# Fitting a helical minibinder to a prophage protein

A long, helical protein surface poses a chemical problem. Its oily side chains need cover, while the polar and charged groups among them need partners or access to water. Here the target is a prophage protein, and the binder is a 94-residue chain with three helices.

Target sequence: MAKTANQLIKQAYEIAKTMPPEHAAIIKELATVLDVSNVALRQTRTERDALLAEVKSWAKECDRLTERHTKNRTNMHVLEAMRDLKAIFPASFRNVEAL

Starting binder: MSKRLKKYLELAKEELEVLRDMIREDREFIKGLRKIIRLMEKLEKAADEDDEEAYEEYIEEILEIIKEMKENPPKGYKKYAKLKKKIREFEASS

Structure prediction before any mutation:
């Protein structure tokens, strides 16, 4: 498990050490919400990337089938249209530390 | 409340908002990918039935979805990069 601690989560625990218990609890709750949100983001990114790979695999088959199935199709192929789609997400977002 | 604590809370709230934006944008992208998968299933059926007109229509629908995704890039990742810089500066100032 490649877990990189979020800087604000780390600082929440340091700040909470210097506070009365009721205020420390609020800060720790905020850290928990941040952690849950980071987990949710990693999950949606994982699902997105898996679906993108699935669609790319289908696109290869679709382009081969289209080439043989339709007679006068000369437009852009699905696989080529997808080539730049992943680029709308920076490659560096795979590393949680970069976020 | 100290100035440092107040700044921490402001950054934490901003990070939560940006994370929510990124999750929402990823989920919309996922919805688009699922639409494409459903169209690809229909495309396979149209090919099996030798229905060239339906096949070409499904291809055009897939290409339009891809075009829309390219034209609406997620904005949250740029916000996050700027926010991460602010957080690093905040940490360094302690």
């Amino acid at each position: 498990m490649a877990k990189t601690a979020n800087q604000l989560i780390k600082q929440a625990y340091e700040i909470a050490k210097t506070m009365p218990p009721e205020h420390a609890a609020i800060i720790k709750e905020l850290a928990t919400v941040l952690d849950v949100s980071n987990v949710a983001l990693r999950q949606t990114r994982t699902e997105r990337d898996a679906l993108l790979a699935e669609v790319k695999s289908w696109a290869k088959e679709c382009d081969r089938l289209t080439e043989r199935h339709t007679k006068n199709r000369t437009n852009m192929h699905v696989l080529e249209a997808m080539r730049d789609l992943k680029a709308i997400f920076p490659a560096s977002f795979r590393n949680v530390e970069a976020l | 409340m100290s100035k440092r604590l107040k700044k921490y809370l402001e950054l934490a709230k901003e990070e939560l908002e940006v994370l929510r934006d990124m999750i929402r944008e990823d989920r919309e992208f996922i919805k688009g990918l699922r639409k494409i998968i459903r169209l690809m299933e229909k495309l396979e059926k149209a090919a099996d039935e030798d229905d060239e007109e339906a096949y070409e229509e499904y291809i055009e629908e897939i290409l339009e979805i891809i075009k829309e995704m390219k034209e609406n890039p997620p904005k949250g990742y740029k916000k996050y990069a700027k926010l991460k810089k602010k957080i690093r500066e905040f940490e360094a100032s302690s």

All structures and binding effects here are model predictions, and experiments might show something different. Each candidate mutates the binder and is compared with the baseline, the best design so far.

## Around the binder's ends

Q: What do E52P and E91Q do?

A: Predicted binding is about the same. Proline loses the contact with target T70, and glutamine stays against target Q7 without glutamate's hydrogen bond. Neither lost interaction appears essential.

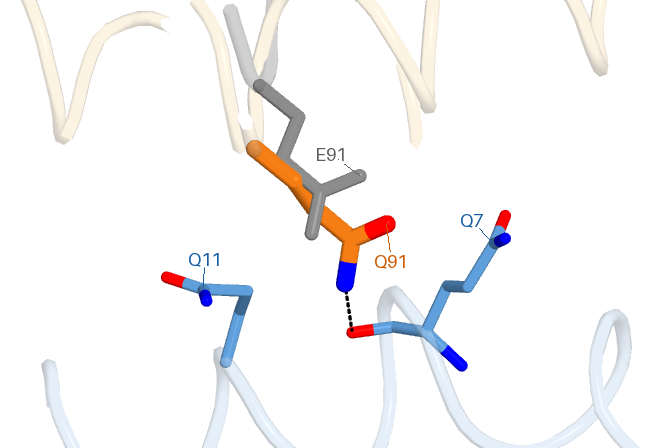
E91Q beside target Q7 and Q11, with the old side chain gray, the new one orange and target residues blue. In every panel, a dashed line is a polar contact in that particular model; the text counts only contacts that most of the models share.

Q: How do Y8L and I30L fare?

A: The calculation disfavors them. Binder Y8 lies across target L8, Q11, A12 and I15, hydrogen-bonding to the backbone of L8. Leucine keeps only Q11 and A12, while binder L30 loses target T44. Reduced coverage may explain the decline, though either mutation could be responsible.

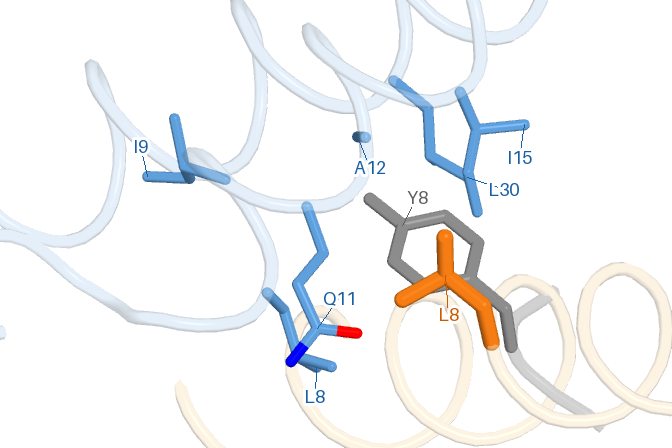
Y8L among target L8, Q11, A12 and I15.

Q: What happens with A12L and L16M?

A: Predicted affinity decreases. Binder position 12 trades target L30 for L34, and position 16 keeps V33 but loses L34. Nearby, binder R4 and Y8 lose their hydrogen bonds, suggesting that the new side chains push this stretch of helix 1 out of place.

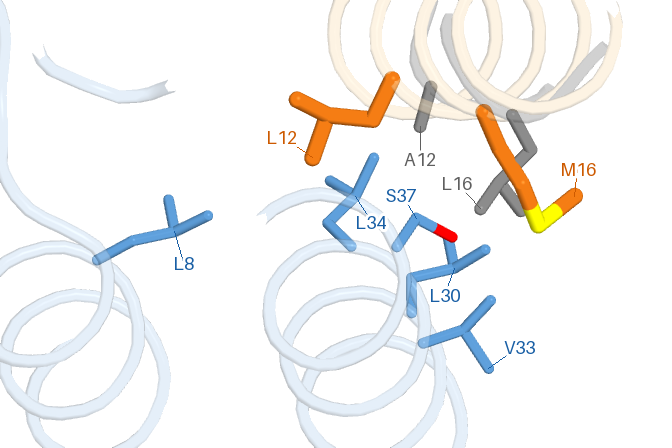
A12L and L16M near target L30, V33 and L34.

Q: What about K84Y and F90Y in helix 3?

A: The calculation shows no clear preference. Y84 adds target T4 and V96 to lysine's contact with L99, and Y90 stays against target Q11. Small losses elsewhere may offset the extra coverage.

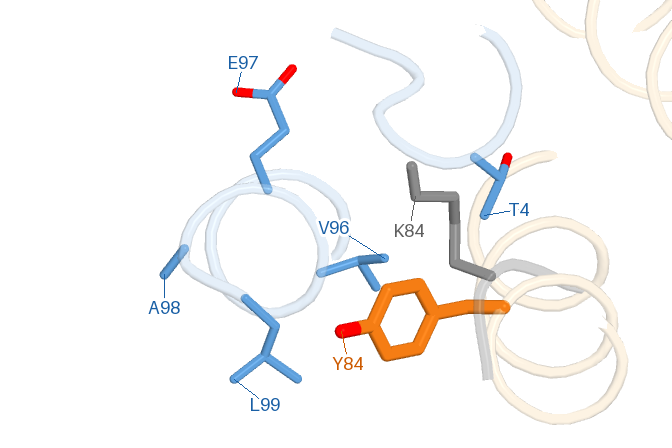
K84Y near target T4, V96 and L99.

## Along helix 1

Q: How does the design respond to D26N and L33Y?

A: Predicted binding is stronger, and this candidate becomes the baseline. N26 keeps the hydrogen bond to target T44 and replaces the salt bridge to R48 with a hydrogen bond. Y33 covers target L51, L52 and V55, as leucine does, and also reaches R48. A broad ring plausibly suits this oily patch beside an arginine, but the two mutations arrive together.

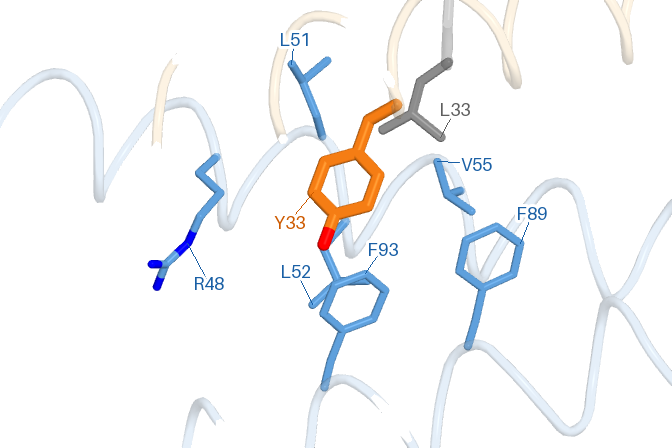
L33Y against target R48, L51, L52 and V55.

Q: What comes of E15Q and I62V?

A: Predicted affinity holds steady. Q15 switches hydrogen-bond partners from target N6 to T4 and remains against L8 and L34, while V62 touches target V78. The negative charge at position 15 seems dispensable.

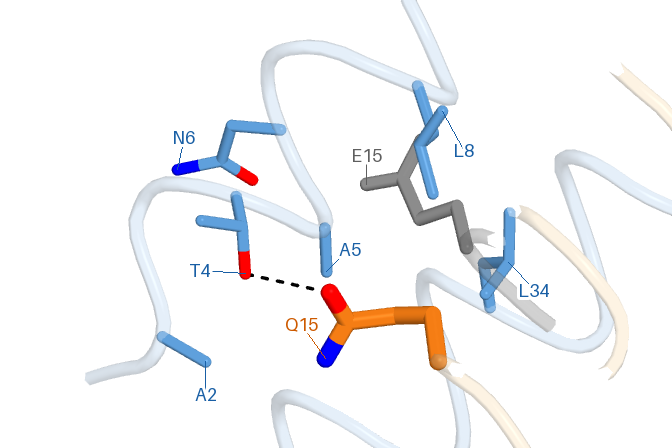
E15Q near target T4, A5, N6, L8 and L34.

Q: And Y8F with the reversal N26D?

A: This candidate is about as likely to bind, by the model. F8 loses the backbone hydrogen bond but keeps tyrosine's other contacts and adds target I27 and L30, so the ring may matter more than the hydroxyl. D26 restores the salt bridge to target R48. That hints that Y33 supplies the earlier gain, though Y8F clouds the comparison.

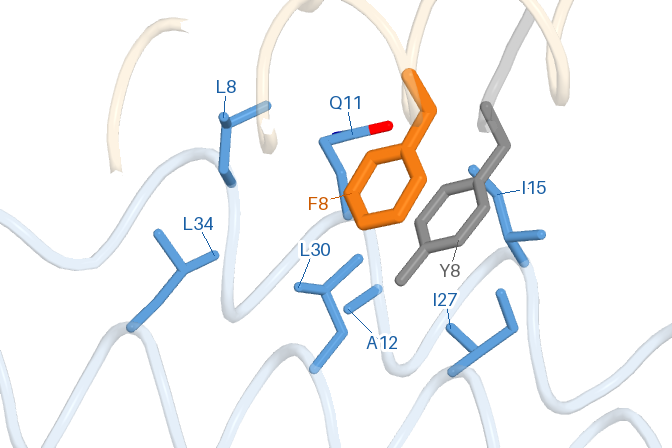
Y8F among target L8, Q11, A12, I15, I27 and L30.

## Helix 2 and its neighbors

Q: What is the effect of Y55A and I87V?

A: Predicted binding is essentially unchanged. Alanine gives up the contact with target H69, and V87 keeps target L8 but loses Q7. Binder E15 meanwhile moves against target T4 and A5, which may compensate.

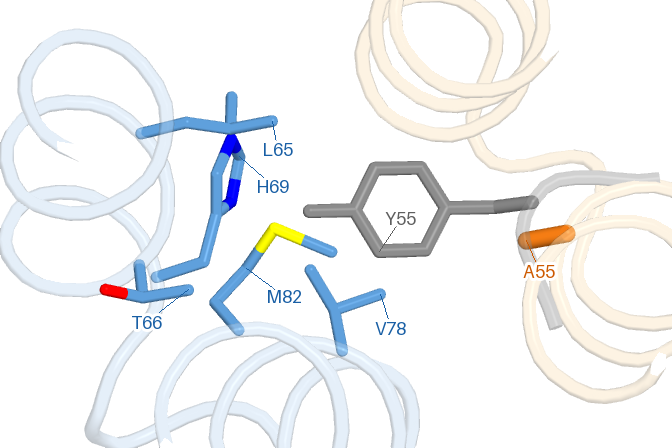
Y55A near target L65, T66 and H69.

Q: Where do E44Y and I59V lead?

A: Predicted affinity stays level. Tyrosine removes a negative charge near target E61 and lies against W58, E61, C62 and L65. Position 59 has no lasting target contact either way. These contacts do not explain the lack of gain.

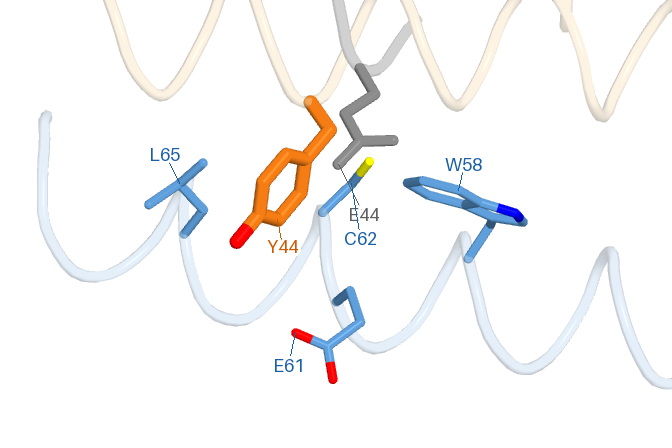
E44Y beside target W58, E61, C62 and L65.

Q: How are I36V and K70E received?

A: They are neither favored nor disfavored by the calculation. V36 still meets target V55. K70 only grazes target I88, whereas E70 sits against D84, bringing like charges together. Exposure to water may soften that repulsion.

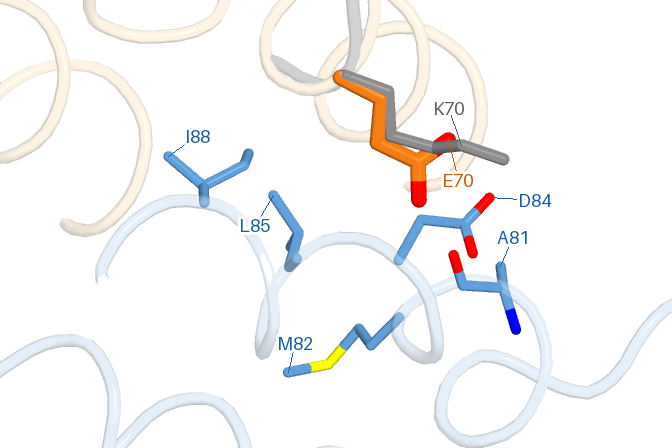
K70E near target D84 and I88, with the old binder overlaid on the new pose.

## Facing the target's long helix

Q: What follows from L9F and I23A?

A: Predicted binding is much weaker, and the binder sits differently. I23 rests on target S37, A40 and L41, but alanine only brushes L51. Position 9 goes from skimming target I27 and L30 to touching V33. Lost bulk at 23, added bulk at 9, or both could unseat the helix.

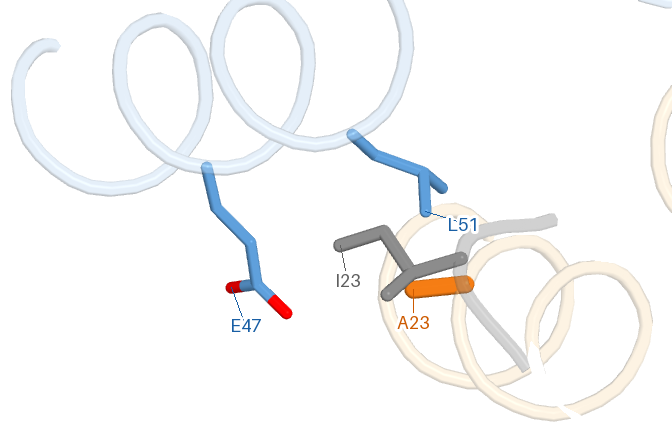
I23A near target E47 and L51, with the old binder overlaid on the new pose.

Q: How do I23V and E91I compare with the baseline?

A: Predicted affinity is similar. Valine loses target S37 but holds A40 and L41, so a smaller branched side chain seems sufficient. I91 adds target Q11 to its contact with Q7.

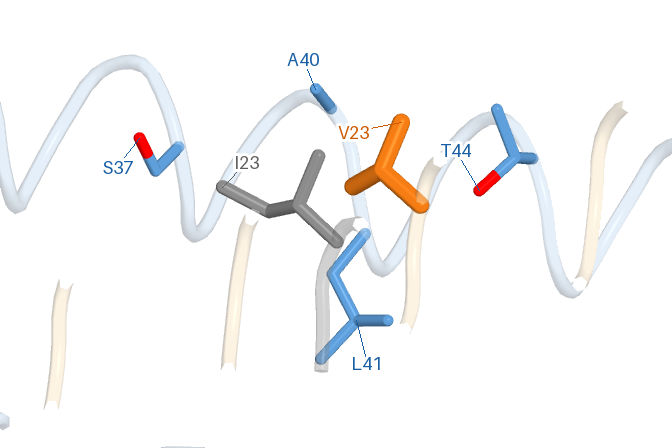
I23V beside target S37, A40 and L41.

Q: What do L16D and N26H change?

A: The calculation rates them about level with the baseline, though in a different pose. D16 leaves target V33 and L34 to hydrogen-bond with T44, and H26 moves from T44 and R48 to L51, L52 and V55. The tie therefore says little about whether these residues suit the original sites.

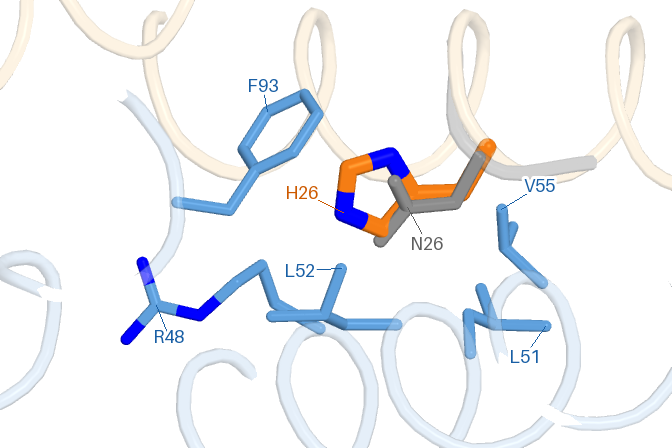
N26H near target L51, L52 and V55, with the old binder overlaid on the new pose.

Q: What results from M40Y and D50G?

A: Predicted binding changes little. Y40 extends methionine's contact with target W58 to A59 and C62, while glycine drops a marginal contact with target H69. A more flexible loop could cancel a benefit from the ring, but that is conjecture.

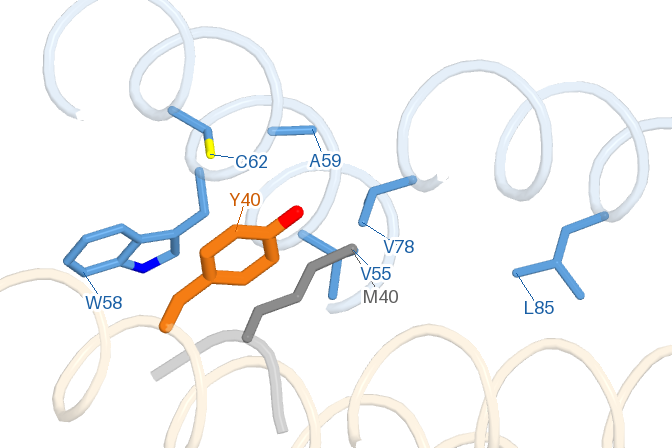
M40Y against target W58, A59 and C62.

Q: What about E15K and F29H?

A: This candidate is less likely to bind, by the model. K15 stays against target L8 and L34 but swaps its hydrogen bond to N6 for one to the backbone of L99. H29 keeps target R48 and adds F89. The reversed charge or the more polar ring may be the cost, since contacts alone show little loss.

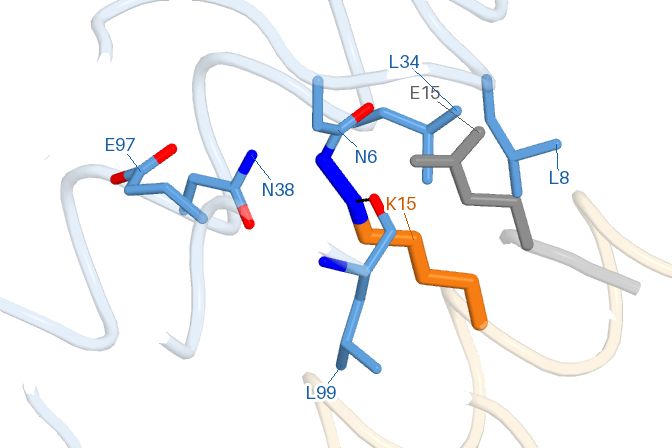
E15K near target N6, L8, L34 and L99.

## Around target W58 and T4

Q: How does M40Y fare alongside K84E?

A: Predicted affinity increases, making this the new baseline. Y40 again spans target W58, A59 and C62. K84 only skims target N6, whereas E84 rests against T4, and binder E15 now hydrogen-bonds to T4 and the backbone of A5. Since M40Y with D50G gives no gain, K84E may contribute, but neither mutation is tested alone.

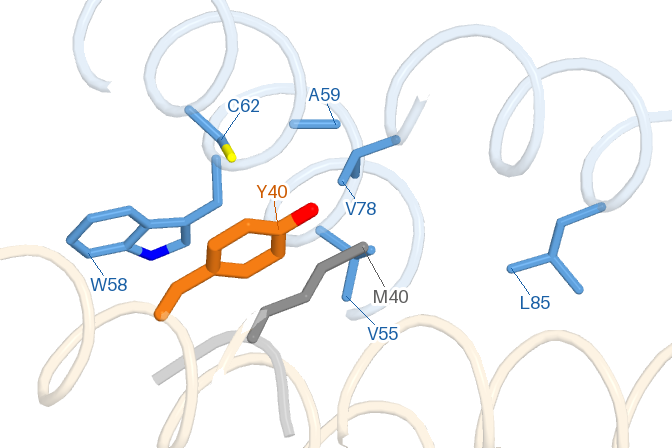
M40Y among target V55, W58, A59 and C62.

Q: What happens when E44Y is paired with A47I?

A: Predicted binding is much as before. Y44 again removes the like charge near target E61 and covers W58 through L65. Position 47 trades target H69 for C62, L65 and T66, while binder Y55 loses a hydrogen bond to T66. Extra bulk here may simply displace existing interactions.

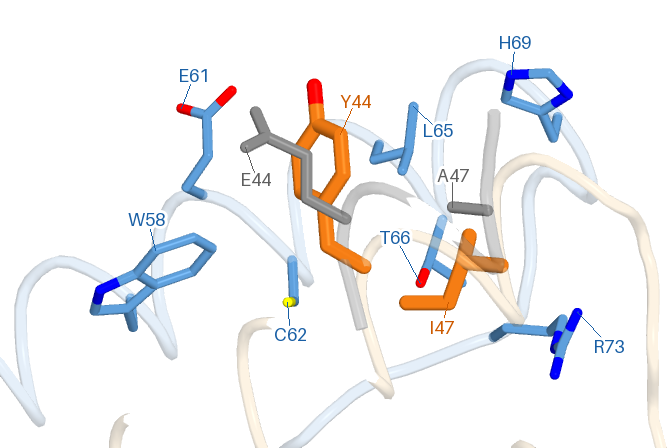
E44Y and A47I near target W58, E61, C62, L65 and T66.

Q: How do L19V and Y33R affect the design?

A: The calculation strongly disfavors them. Position 19 slides from target S37 to T44 and R48. R33 abandons the R48, L51, L52 and V55 patch for W58, A59 and C62. Arginine plausibly fits poorly on an oily patch beside another positive charge, though L19V may share responsibility.

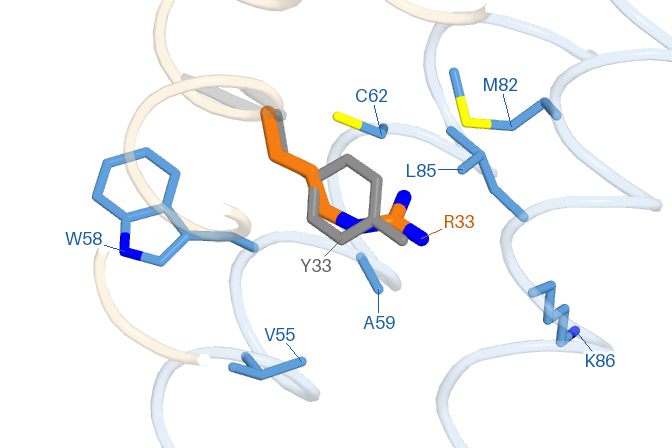
Y33R near target W58, A59 and C62, with the old binder overlaid on the new pose.

## What this target wants

The best design carries D26N, L33Y, M40Y and K84E. Its predicted binding is much stronger than the starting binder's, and its interface is modelled with confidence.

Final binder: MSKRLKKYLELAKEELEVLRDMIRENREFIKGYRKIIRLYEKLEKAADEDDEEAYEEYIEEILEIIKEMKENPPKGYKKYAKLEKKIREFEASS

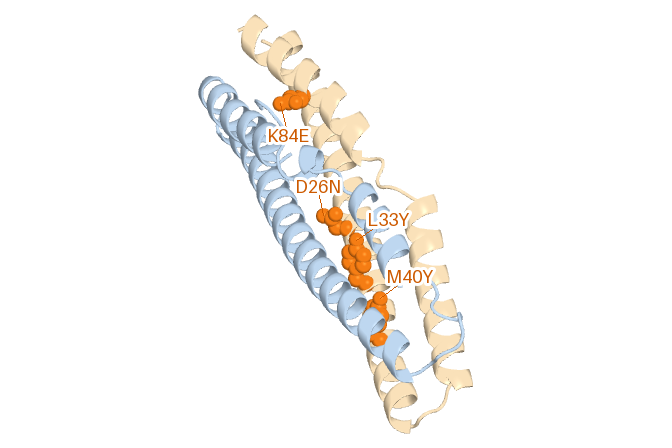
The final complex, with the target pale blue, the binder pale orange and side chains that differ from the start as orange spheres.

The predictions favor a largely hydrophobic face along binder helix 1. That means an aromatic ring at 8 against target L8 and I15, alanine at 12, isoleucine or valine at 23 against A40 and L41, and tyrosines at 33 and 40 over the L51 and W58 patches. Binder L16, L19, F29 and I30 fill in between, while I66 and M69 in helix 2 cover target L85.

Among polar positions, the predictions favor glutamate or glutamine at 15, and asparagine or aspartate at 26 facing target T44 and R48. Glutamate at 84, beside target T4, belongs to the best combination. Added bulk at 44 and 47 brings no predicted gain.

The changes to avoid are known only as pairs. Y8L with I30L, A12L with L16M, and E15K with F29H all weaken predicted binding. The largest predicted losses come from L9F with I23A and L19V with Y33R, both of which move helix 1 onto different target residues.